Reading a minibinder interface, swap by swap

The target is an actinomycete protein annotated as containing a mycothiol-dependent maleylpyruvate isomerase metal-binding domain: MSERADRIIAALRSGHDHLASLAGGWGAGDLTRASGAAEWDVSQVLSHLGSGAEIGLATLEGALEGTGPKDADFNKSVWARWDAMSPGERAEAFVPANEALVARYESVSNRLGFPG

The starting binder has 93 residues: MEKKEILEKFRKVKKEAPLHGFAGDVALIEDEETRKKVEEFGEKSLDDLEKILEEIGESISLLEYMLLRQIIWDLFPPEEAQEIIEELEKLYR

The predicted pose of the binder on its target:
Amino acid sequence: MSERADRIIAALRSGHDHLASLAGGWGAGDLTRASGAAEWDVSQVLSHLGSGAEIGLATLEGALEGTGPKDADFNKSVWARWDAMSPGERAEAFVPANEALVARYESVSNRLGFPG
Amino acid sequence: MEKKEILEKFRKVKKEAPLHGFAGDVALIEDEETRKKVEEFGEKSLDDLEKILEEIGESISLLEYMLLRQIIWDLFPPEEAQEIIEELEKLYR
Repeated sequence: MSERADRIIAALRSGHDHLASLAGGWGAGDLTRASGAAEWDVSQVLSHLGSGAEIGLATLEGALEGTGPKDADFNKSVWARWDAMSPGERAEAFVPANEALVARYESVSNRLGFPG
Repeated sequence: MEKKEILEKFRKVKKEAPLHGFAGDVALIEDEETRKKVEEFGEKSLDDLEKILEEIGESISLLEYMLLRQIIWDLFPPEEAQEIIEELEKLYR
């Protein structure tokens, strides 16, 4: 299974560590600047990544527990909560949310050598 | 067929997007040397992901789907990411 999965997990870890290091140096002025993503400021990119991490973690945990994926109403509620955050709140919430997702995948790679 | 469509959409976005990697982080890097390093990292990440997409079979497992979805979501703005993810979802069975 897992040479491809391990490569992707390593890429997620590398990207997380890199972005978390950069975001740790950003203040409010940085967070409201235009980003590389058209029509978004930096805080909106962090909201995109952080909400995606939160949804991704819930989906992974549902798959591991056998409870299935989350539905569109769950996703909408997560997006709404992140959209309501201030730029600073998004940056502060992004790092632990994305770390939790990456760490969960890293823990799963030791288990995914078996069917089940 | 679905794999071919995924690669076509991915290559289109990779070619057309003004920035790759973590879509917002490059624009903030005022130090030119640091910016170049981040751009090289982003470009390498996209090249590595392209190789992975070329290697997938005609179907993928749930774990592979979730991982690929996540890194595509991380690398692209949501509209472009969603287009690729919708095609990728067709391989998950």

The site is mostly helical. It includes the target's positive R4 and R7, a hydrophobic patch around I8, L12 and Y105, the stretch from G15 to L22, and a loop running from R33 through G36. All structures and binding effects here are model predictions, and experiments might show otherwise. Each trial swaps binder residues in the baseline, the best design so far.

Is G24F+E55Y+E64F+L68Q expected to keep, gain or lose binding? Prediction: likely to lose a great deal. In the baseline, binder E55 and E64 form salt bridges with target R7 and R4, and binder L68 packs against target I8. Removing both charges and making that leucine polar could be costly, but the variant cannot be placed reliably, so its contacts are unknown.

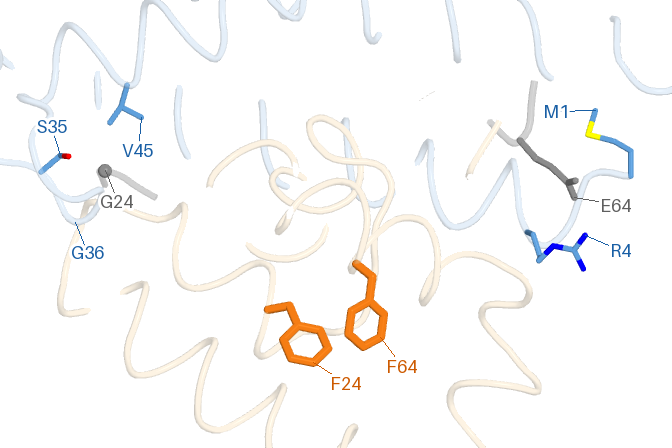
E64F and G24F near target R4, S35 and G36, with the variant laid onto the earlier pose, old side chains gray, new ones orange and target residues blue. In every panel, a dashed line is a polar contact in that particular model; the text follows the consensus of the predictions, so the two can differ.

After T34E, how well does the binder bind? Prediction: probably better than before. The threonine in the binder's second helix has no lasting contact, whereas the longer glutamate grazes target L22. Binder L28 also picks up target D30. These small changes do not clearly explain the gain. T34E enters the baseline.

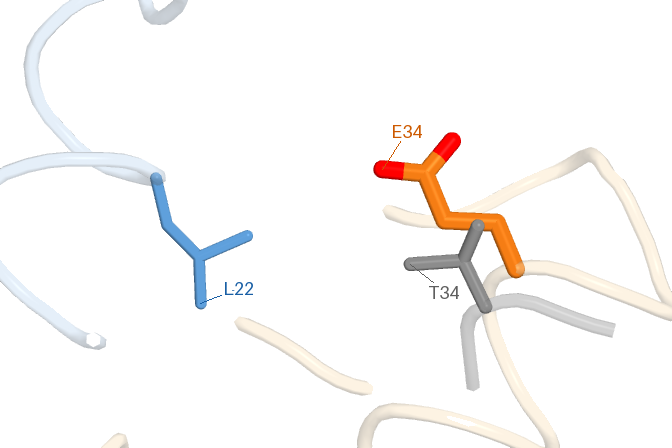
T34E beside target L22.

Does D25S+E34K+L67F tend to improve or spoil binding? Prediction: it tends to spoil it badly. Binder S25 keeps target W26 but lets go of target L22, as does the charge-reversed K34. In the binder's third helix, F67 trades target A5 for L112, and neighboring residues lose some packing. The ring may fit less well than leucine, though the swaps cannot be judged separately.

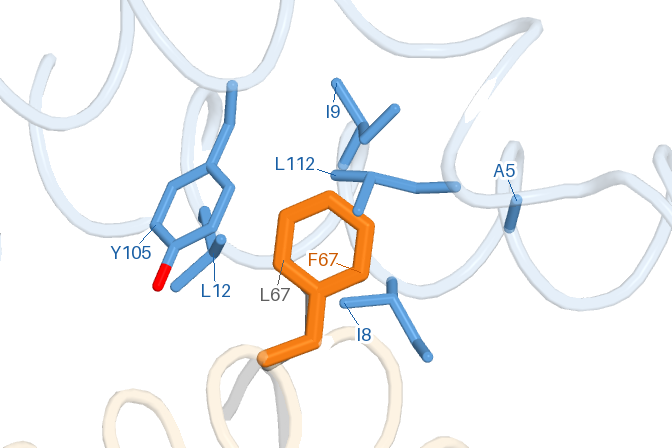
L67F among target A5, I8, I9, Y105 and L112.

Should M66N keep, gain or lose binding? Prediction: likely to lose some. The binder's methionine lies against target L60 and Y105, and asparagine replaces that packing with a hydrogen bond to Y105. In this baseline, the polar bond apparently does not repay the lost hydrophobic contact.

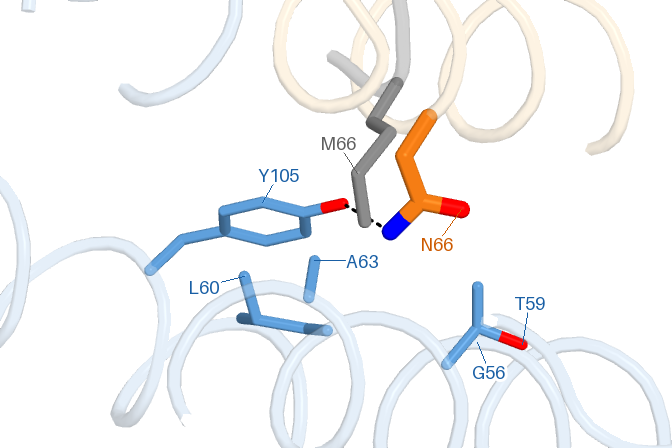
M66N near target L60 and Y105.

How does the binder fare with A23S? Prediction: it probably binds about as well as before. The alanine, in a binder loop, only brushes target S35, G36 and A37, and serine makes no regular contact. There seems little to lose here, and the baseline stands.

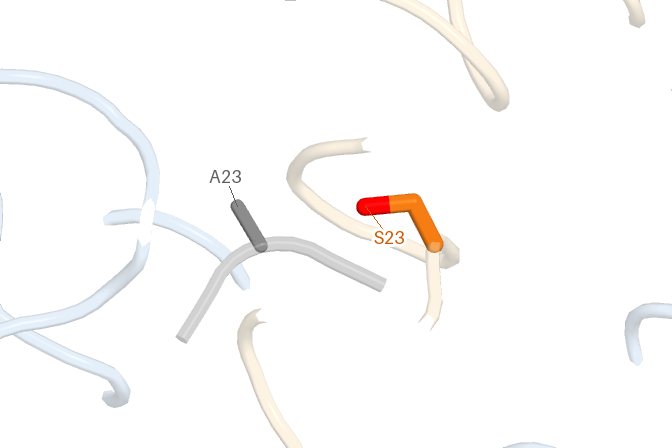
A23S, with the old binder laid onto the new pose and no target residue close enough to draw.

Does A27V+L63A+Q70N+D74G help or harm binding? Prediction: it tends to harm it greatly. Binder V27 reaches target W26, but the other swaps shorten side chains along the third helix. A63 leaves target Y105 for L112, N70 exchanges target L12 and L101 for a hydrogen bond and packing with Y105, and G74 nearly loses target L49. Thinner packing is a plausible cause, and glycine may also loosen the helix.

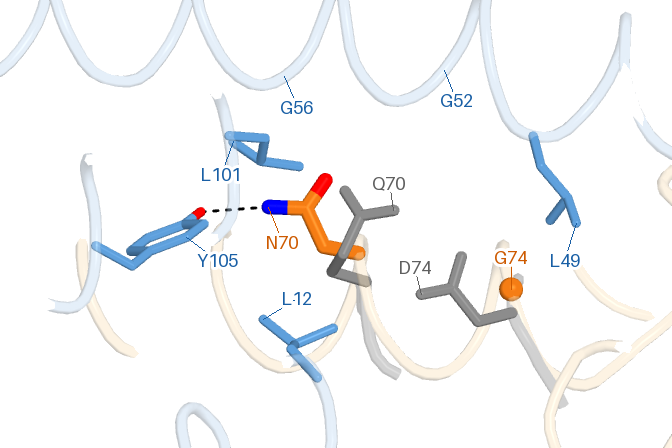
Q70N and D74G near target L12, L49, L101 and Y105.

Would you expect F22L+E34P+E64V to keep, gain or lose binding? Prediction: likely to lose much of it. Binder residue 22 stays on target G15 but moves from H18 to L19. Binder P34 makes no steady contact and may disturb its helix, while V64 cannot form the glutamate's salt bridge with target R4. Any of these could contribute.

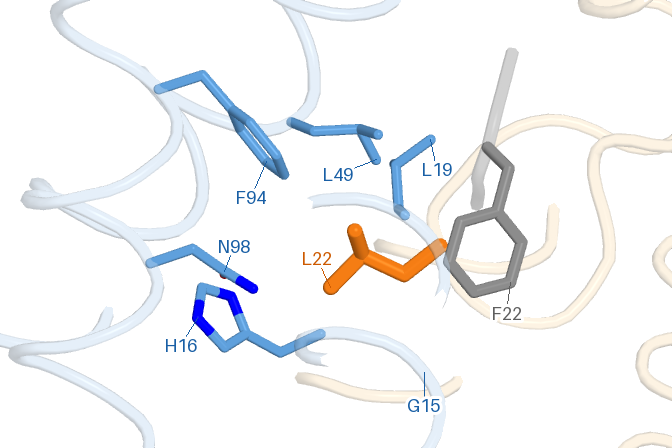
F22L near target G15 and L19, with the old binder laid onto the new pose.

After A27Q+L28Y+L67W+L68F, how well does it bind? Prediction: probably far less well. The binder's L28 had rested on target W26, D30, R33 and V42, its L67 on A5, I8, I9 and Y105, and its L68 on I8. Bulky aromatics may overfill these spots, but no trustworthy pose emerges to confirm it.

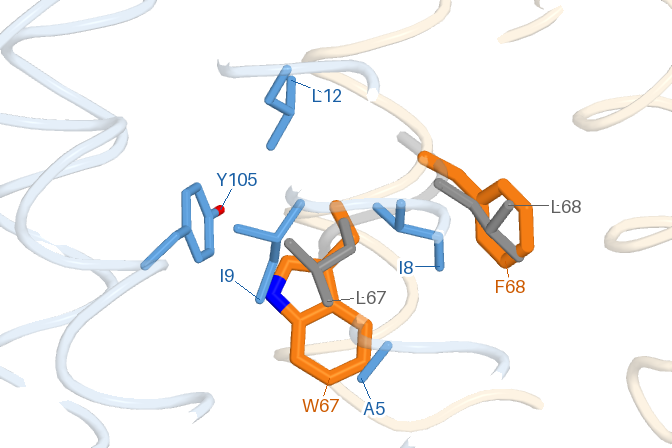
L67W and L68F by target A5, I8, I9, L12 and Y105.

Does D25E+S59K+I71F tend to improve or spoil binding? Prediction: it tends to improve it. The pose shifts, and binder E25 leaves target L22 and W26 to pack on G15 and L19 and hydrogen-bond to H18. Binder F71 covers target I8 and L12, where isoleucine covered A11 and L12, and residue 59 stays clear of the target. Binder A27 also gains a backbone-to-backbone hydrogen bond with target G36. Longer reach and a broader hydrophobic face may both help. All three swaps join the baseline.

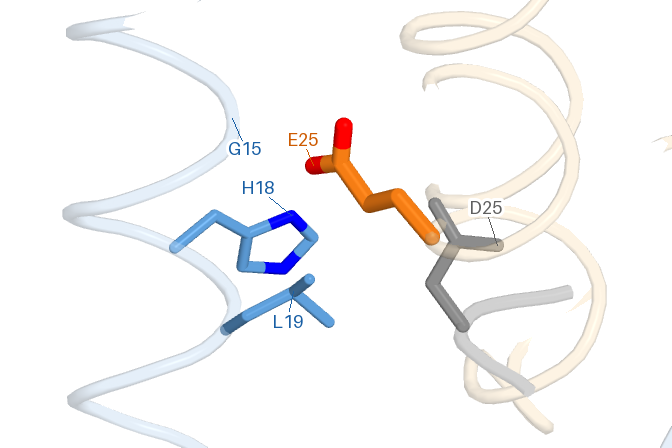
D25E with target G15, H18 and L19, the old binder laid onto the new pose.

Is A27P+E34D+K51D+D74T expected to keep, gain or lose binding? Prediction: likely to lose heavily. Binder P27, which has no backbone NH, loses the bond to target G36. In the current baseline, binder E34 hydrogen-bonds to target H18, and the shorter aspartate does not. Binder D51 makes no steady contact, and T74 still meets target L49. The pose moves, perhaps because those hydrogen bonds helped hold it.

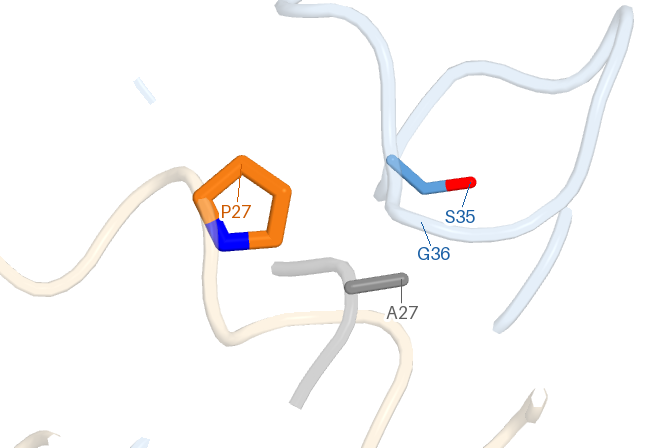
A27P near target S35 and G36, with the old binder laid onto the new pose.

With D48E+L62V+Q70N, how well does it bind? Prediction: probably about as well as before. Binder E48 preserves the salt bridge to target R7 and the packing on R4 and I8. Binder V62 draws back from target A63, and N70 loses a hydrogen bond to the backbone of target G52, seemingly at little net cost. The baseline is unchanged.

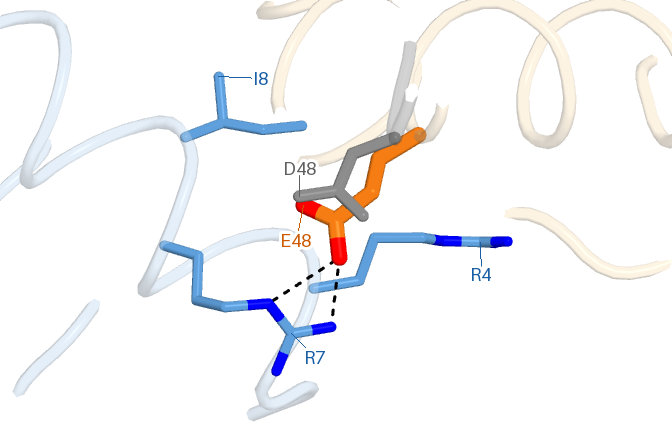
D48E beside target R4, R7 and I8.

Does E30V+E34D+L63S+L67F strengthen or weaken binding? Prediction: it tends to weaken it sharply. The pose shifts, binder V30 gives up the salt bridge to target R33, and D34 loses the bond to target H18. Binder S63 leaves target A5, Y105 and V108 to hydrogen-bond with the L112 backbone. F67 retains the leucine's partners, so the contacts point more toward the other swaps.

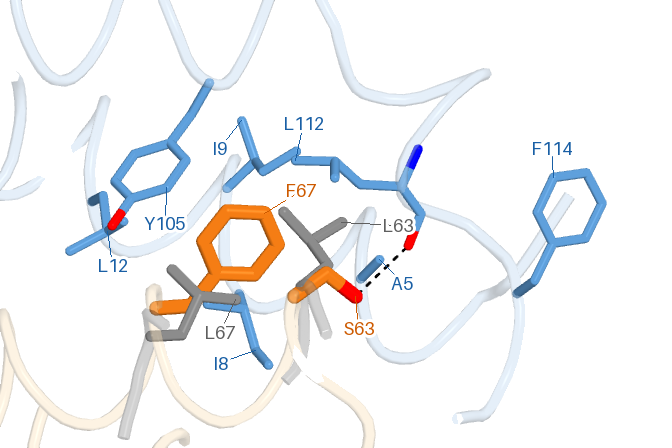
L67F and L63S near target A5, I8, Y105 and L112.

Should L28F+F41L+K51L+L62T keep, gain or lose binding? Prediction: likely to lose some. Binder L28 nestles among target L19, W26, V42, V45 and L46, while phenylalanine keeps only W26 and V42, suggesting a poorer fit. Binder L41 and T62 retreat from target S14 and A63, and L51 still only skims target R4. The bond to target G36 also disappears.

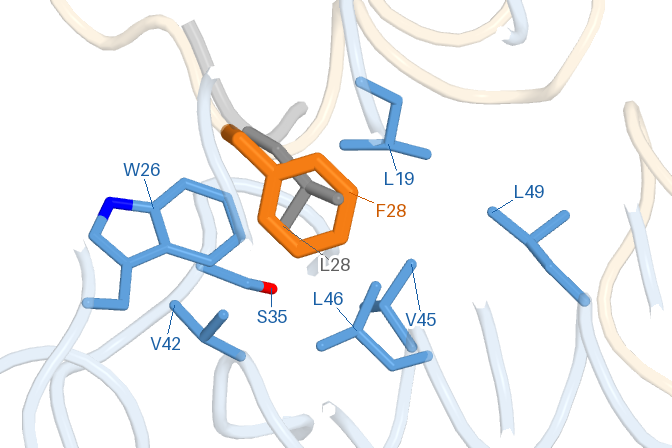
L28F among target L19, W26, V42, V45 and L46.

After A27Q+E30K+K51E, how well does it bind? Prediction: probably much as before. Binder Q27 keeps the backbone bond to target G36 and adds packing on A37. Binder K30 puts a positive charge beside target R33 in place of a salt bridge, while E51 gains a bridge to target R4. These effects may cancel, and the baseline stays.

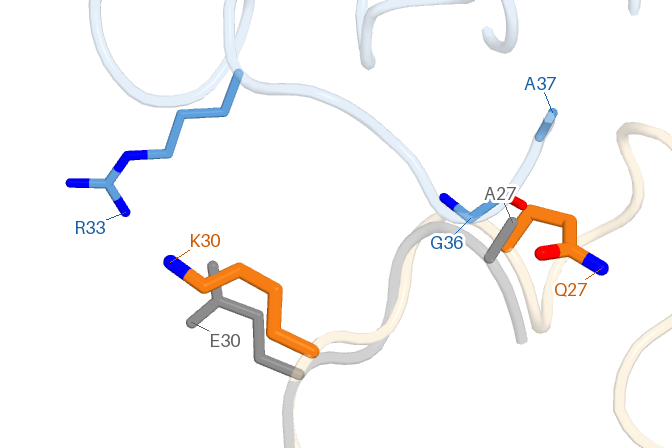
A27Q and E30K by target R33, G36 and A37.

Does G24D+V38I+L49F+K51R tend to improve or spoil binding? Prediction: it tends to spoil it severely. Binder D24 hydrogen-bonds to the backbone of target G36 and A37, but binder A27 loses its own hold there, so the aspartate may displace it. Binder I38 packs on target H18, F49 stays on target I8, and R51 brings a potentially repulsive charge close to target R4.

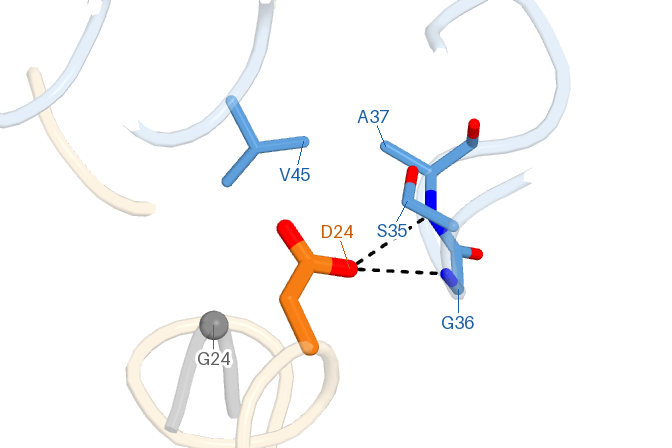
G24D near target G36, A37 and V45, with the old binder laid onto the new pose.

Is E34Y+F41T+K51D+Q82S expected to keep, gain or lose binding? Prediction: likely to lose some. Binder Y34 packs on target H18 and L22 but lacks the glutamate's hydrogen bond. The smaller T41, D51 and S82 make no steady contact, giving up packing on target A11, S14 and W79. The pose shifts and the bond to target G36 goes, which may add to the cost.

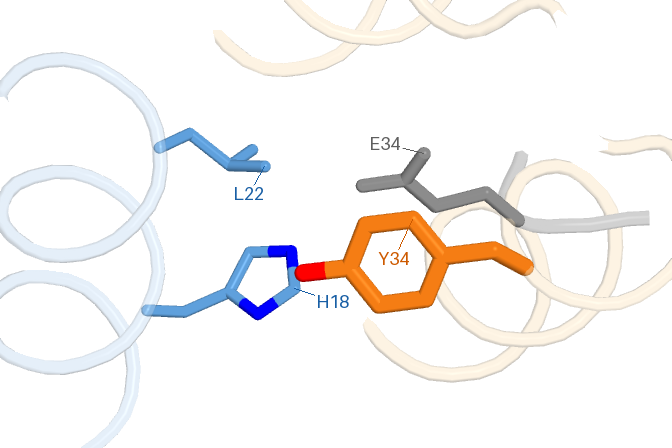
E34Y beside target H18 and L22, with the old binder laid onto the new pose.

How well does the binder bind after Y92R? Prediction: probably less well than before. Neither side chain, near the binder's C-terminus, has regular contact with the target. Yet the pose shifts, separating binder E25 from target G15 and binder A27 from target G36. The contacts do not reveal why.

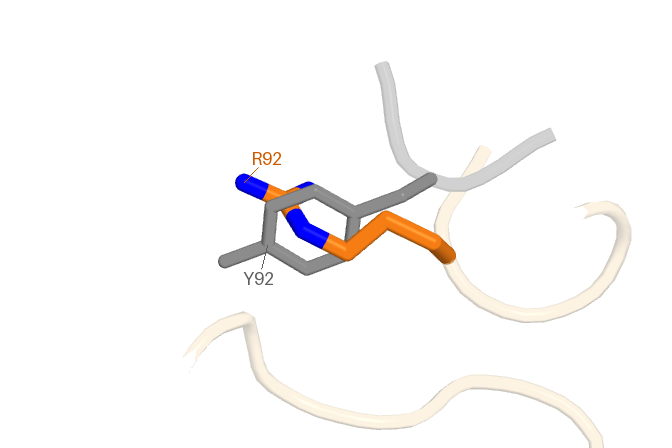
Y92R, with no target residue close enough to draw.

Does S45T+E58S+M66N+Y92R help or harm binding? Prediction: it tends to help. Binder T45 packs on target I8 and A11, which serine only grazed, plausibly thanks to its extra methyl group. Binder N66 keeps target L60 and Y105 but releases T59 and A63, and binder R69 takes up T59. Residues 58 and 92 stay off the target. M66N and Y92R were each unfavorable alone, the former in an earlier baseline, so T45 is a tempting but unproven explanation. All four swaps are carried forward.

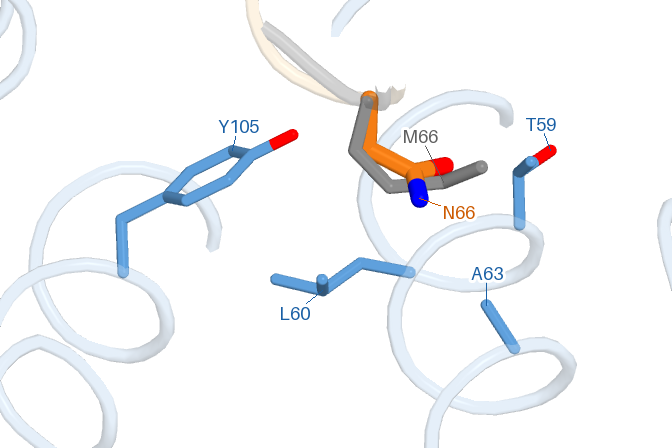
M66N near target T59, L60, A63 and Y105.

Would K51R+I52V+E55N+K59E keep, gain or lose binding? Prediction: likely to lose a lot. Binder N55 forfeits the salt bridge to target R4, which R51 only brushes. Binder V52 adds contact with target I8 and F114, and E59 has no steady partner. The pose shifts and the bond to target G36 is lost. Removing an acid beside R4 may be part of the cause.

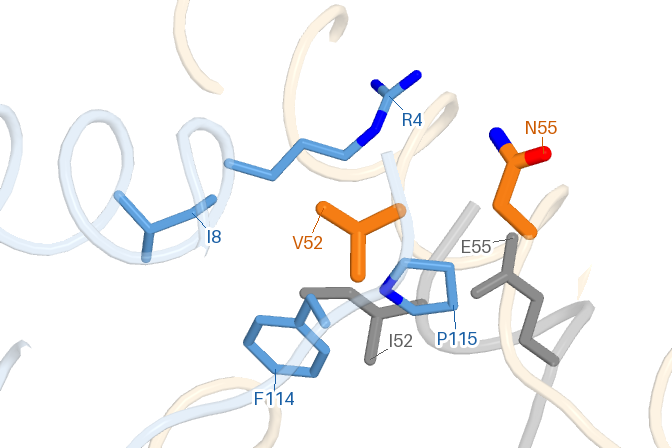
I52V and E55N near target R4, I8, F114 and P115.

The best design carries D25E+T34E+S45T+E58S+S59K+M66N+I71F+Y92R. It has a confidently modelled interface and is predicted to bind far better than the start: MEKKEILEKFRKVKKEAPLHGFAGEVALIEDEEERKKVEEFGEKTLDDLEKILEEIGSKISLLEYNLLRQFIWDLFPPEEAQEIIEELEKLRR

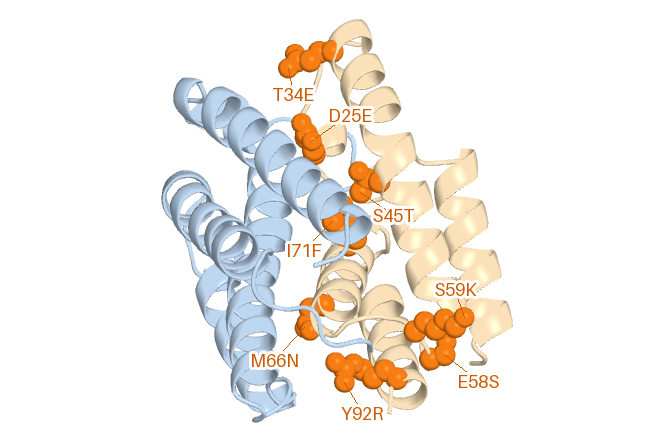
The final complex, with the target pale blue, the binder pale orange and side chains that differ from the start as orange spheres.

What does this target want? The predictions favor hydrophobic cover on its I8, L12 and Y105 patch, supplied by binder L63, L67 and F71, with T45 alongside. They favor leucine at binder 28, against target L19, W26, V42, V45 and L46. Binder W73, never swapped, holds target H48.

Around that packing, the predictions favor acids at binder 48, 55 and 64 for target R4 and R7, and at 30 for target R33. Glutamates at binder 25 and 34 reach target H18, and the backbone of binder 27 pairs with target G36, whether it carries alanine or glutamine.

They argue against aromatics at binder 28 or 67, small residues at 41 or 63, proline at 27 or 34, and removing acids near the target's arginines without compensation. Most of these lessons come from combined swaps, so check each against the whole interface, since even a distant change can move the modelled pose.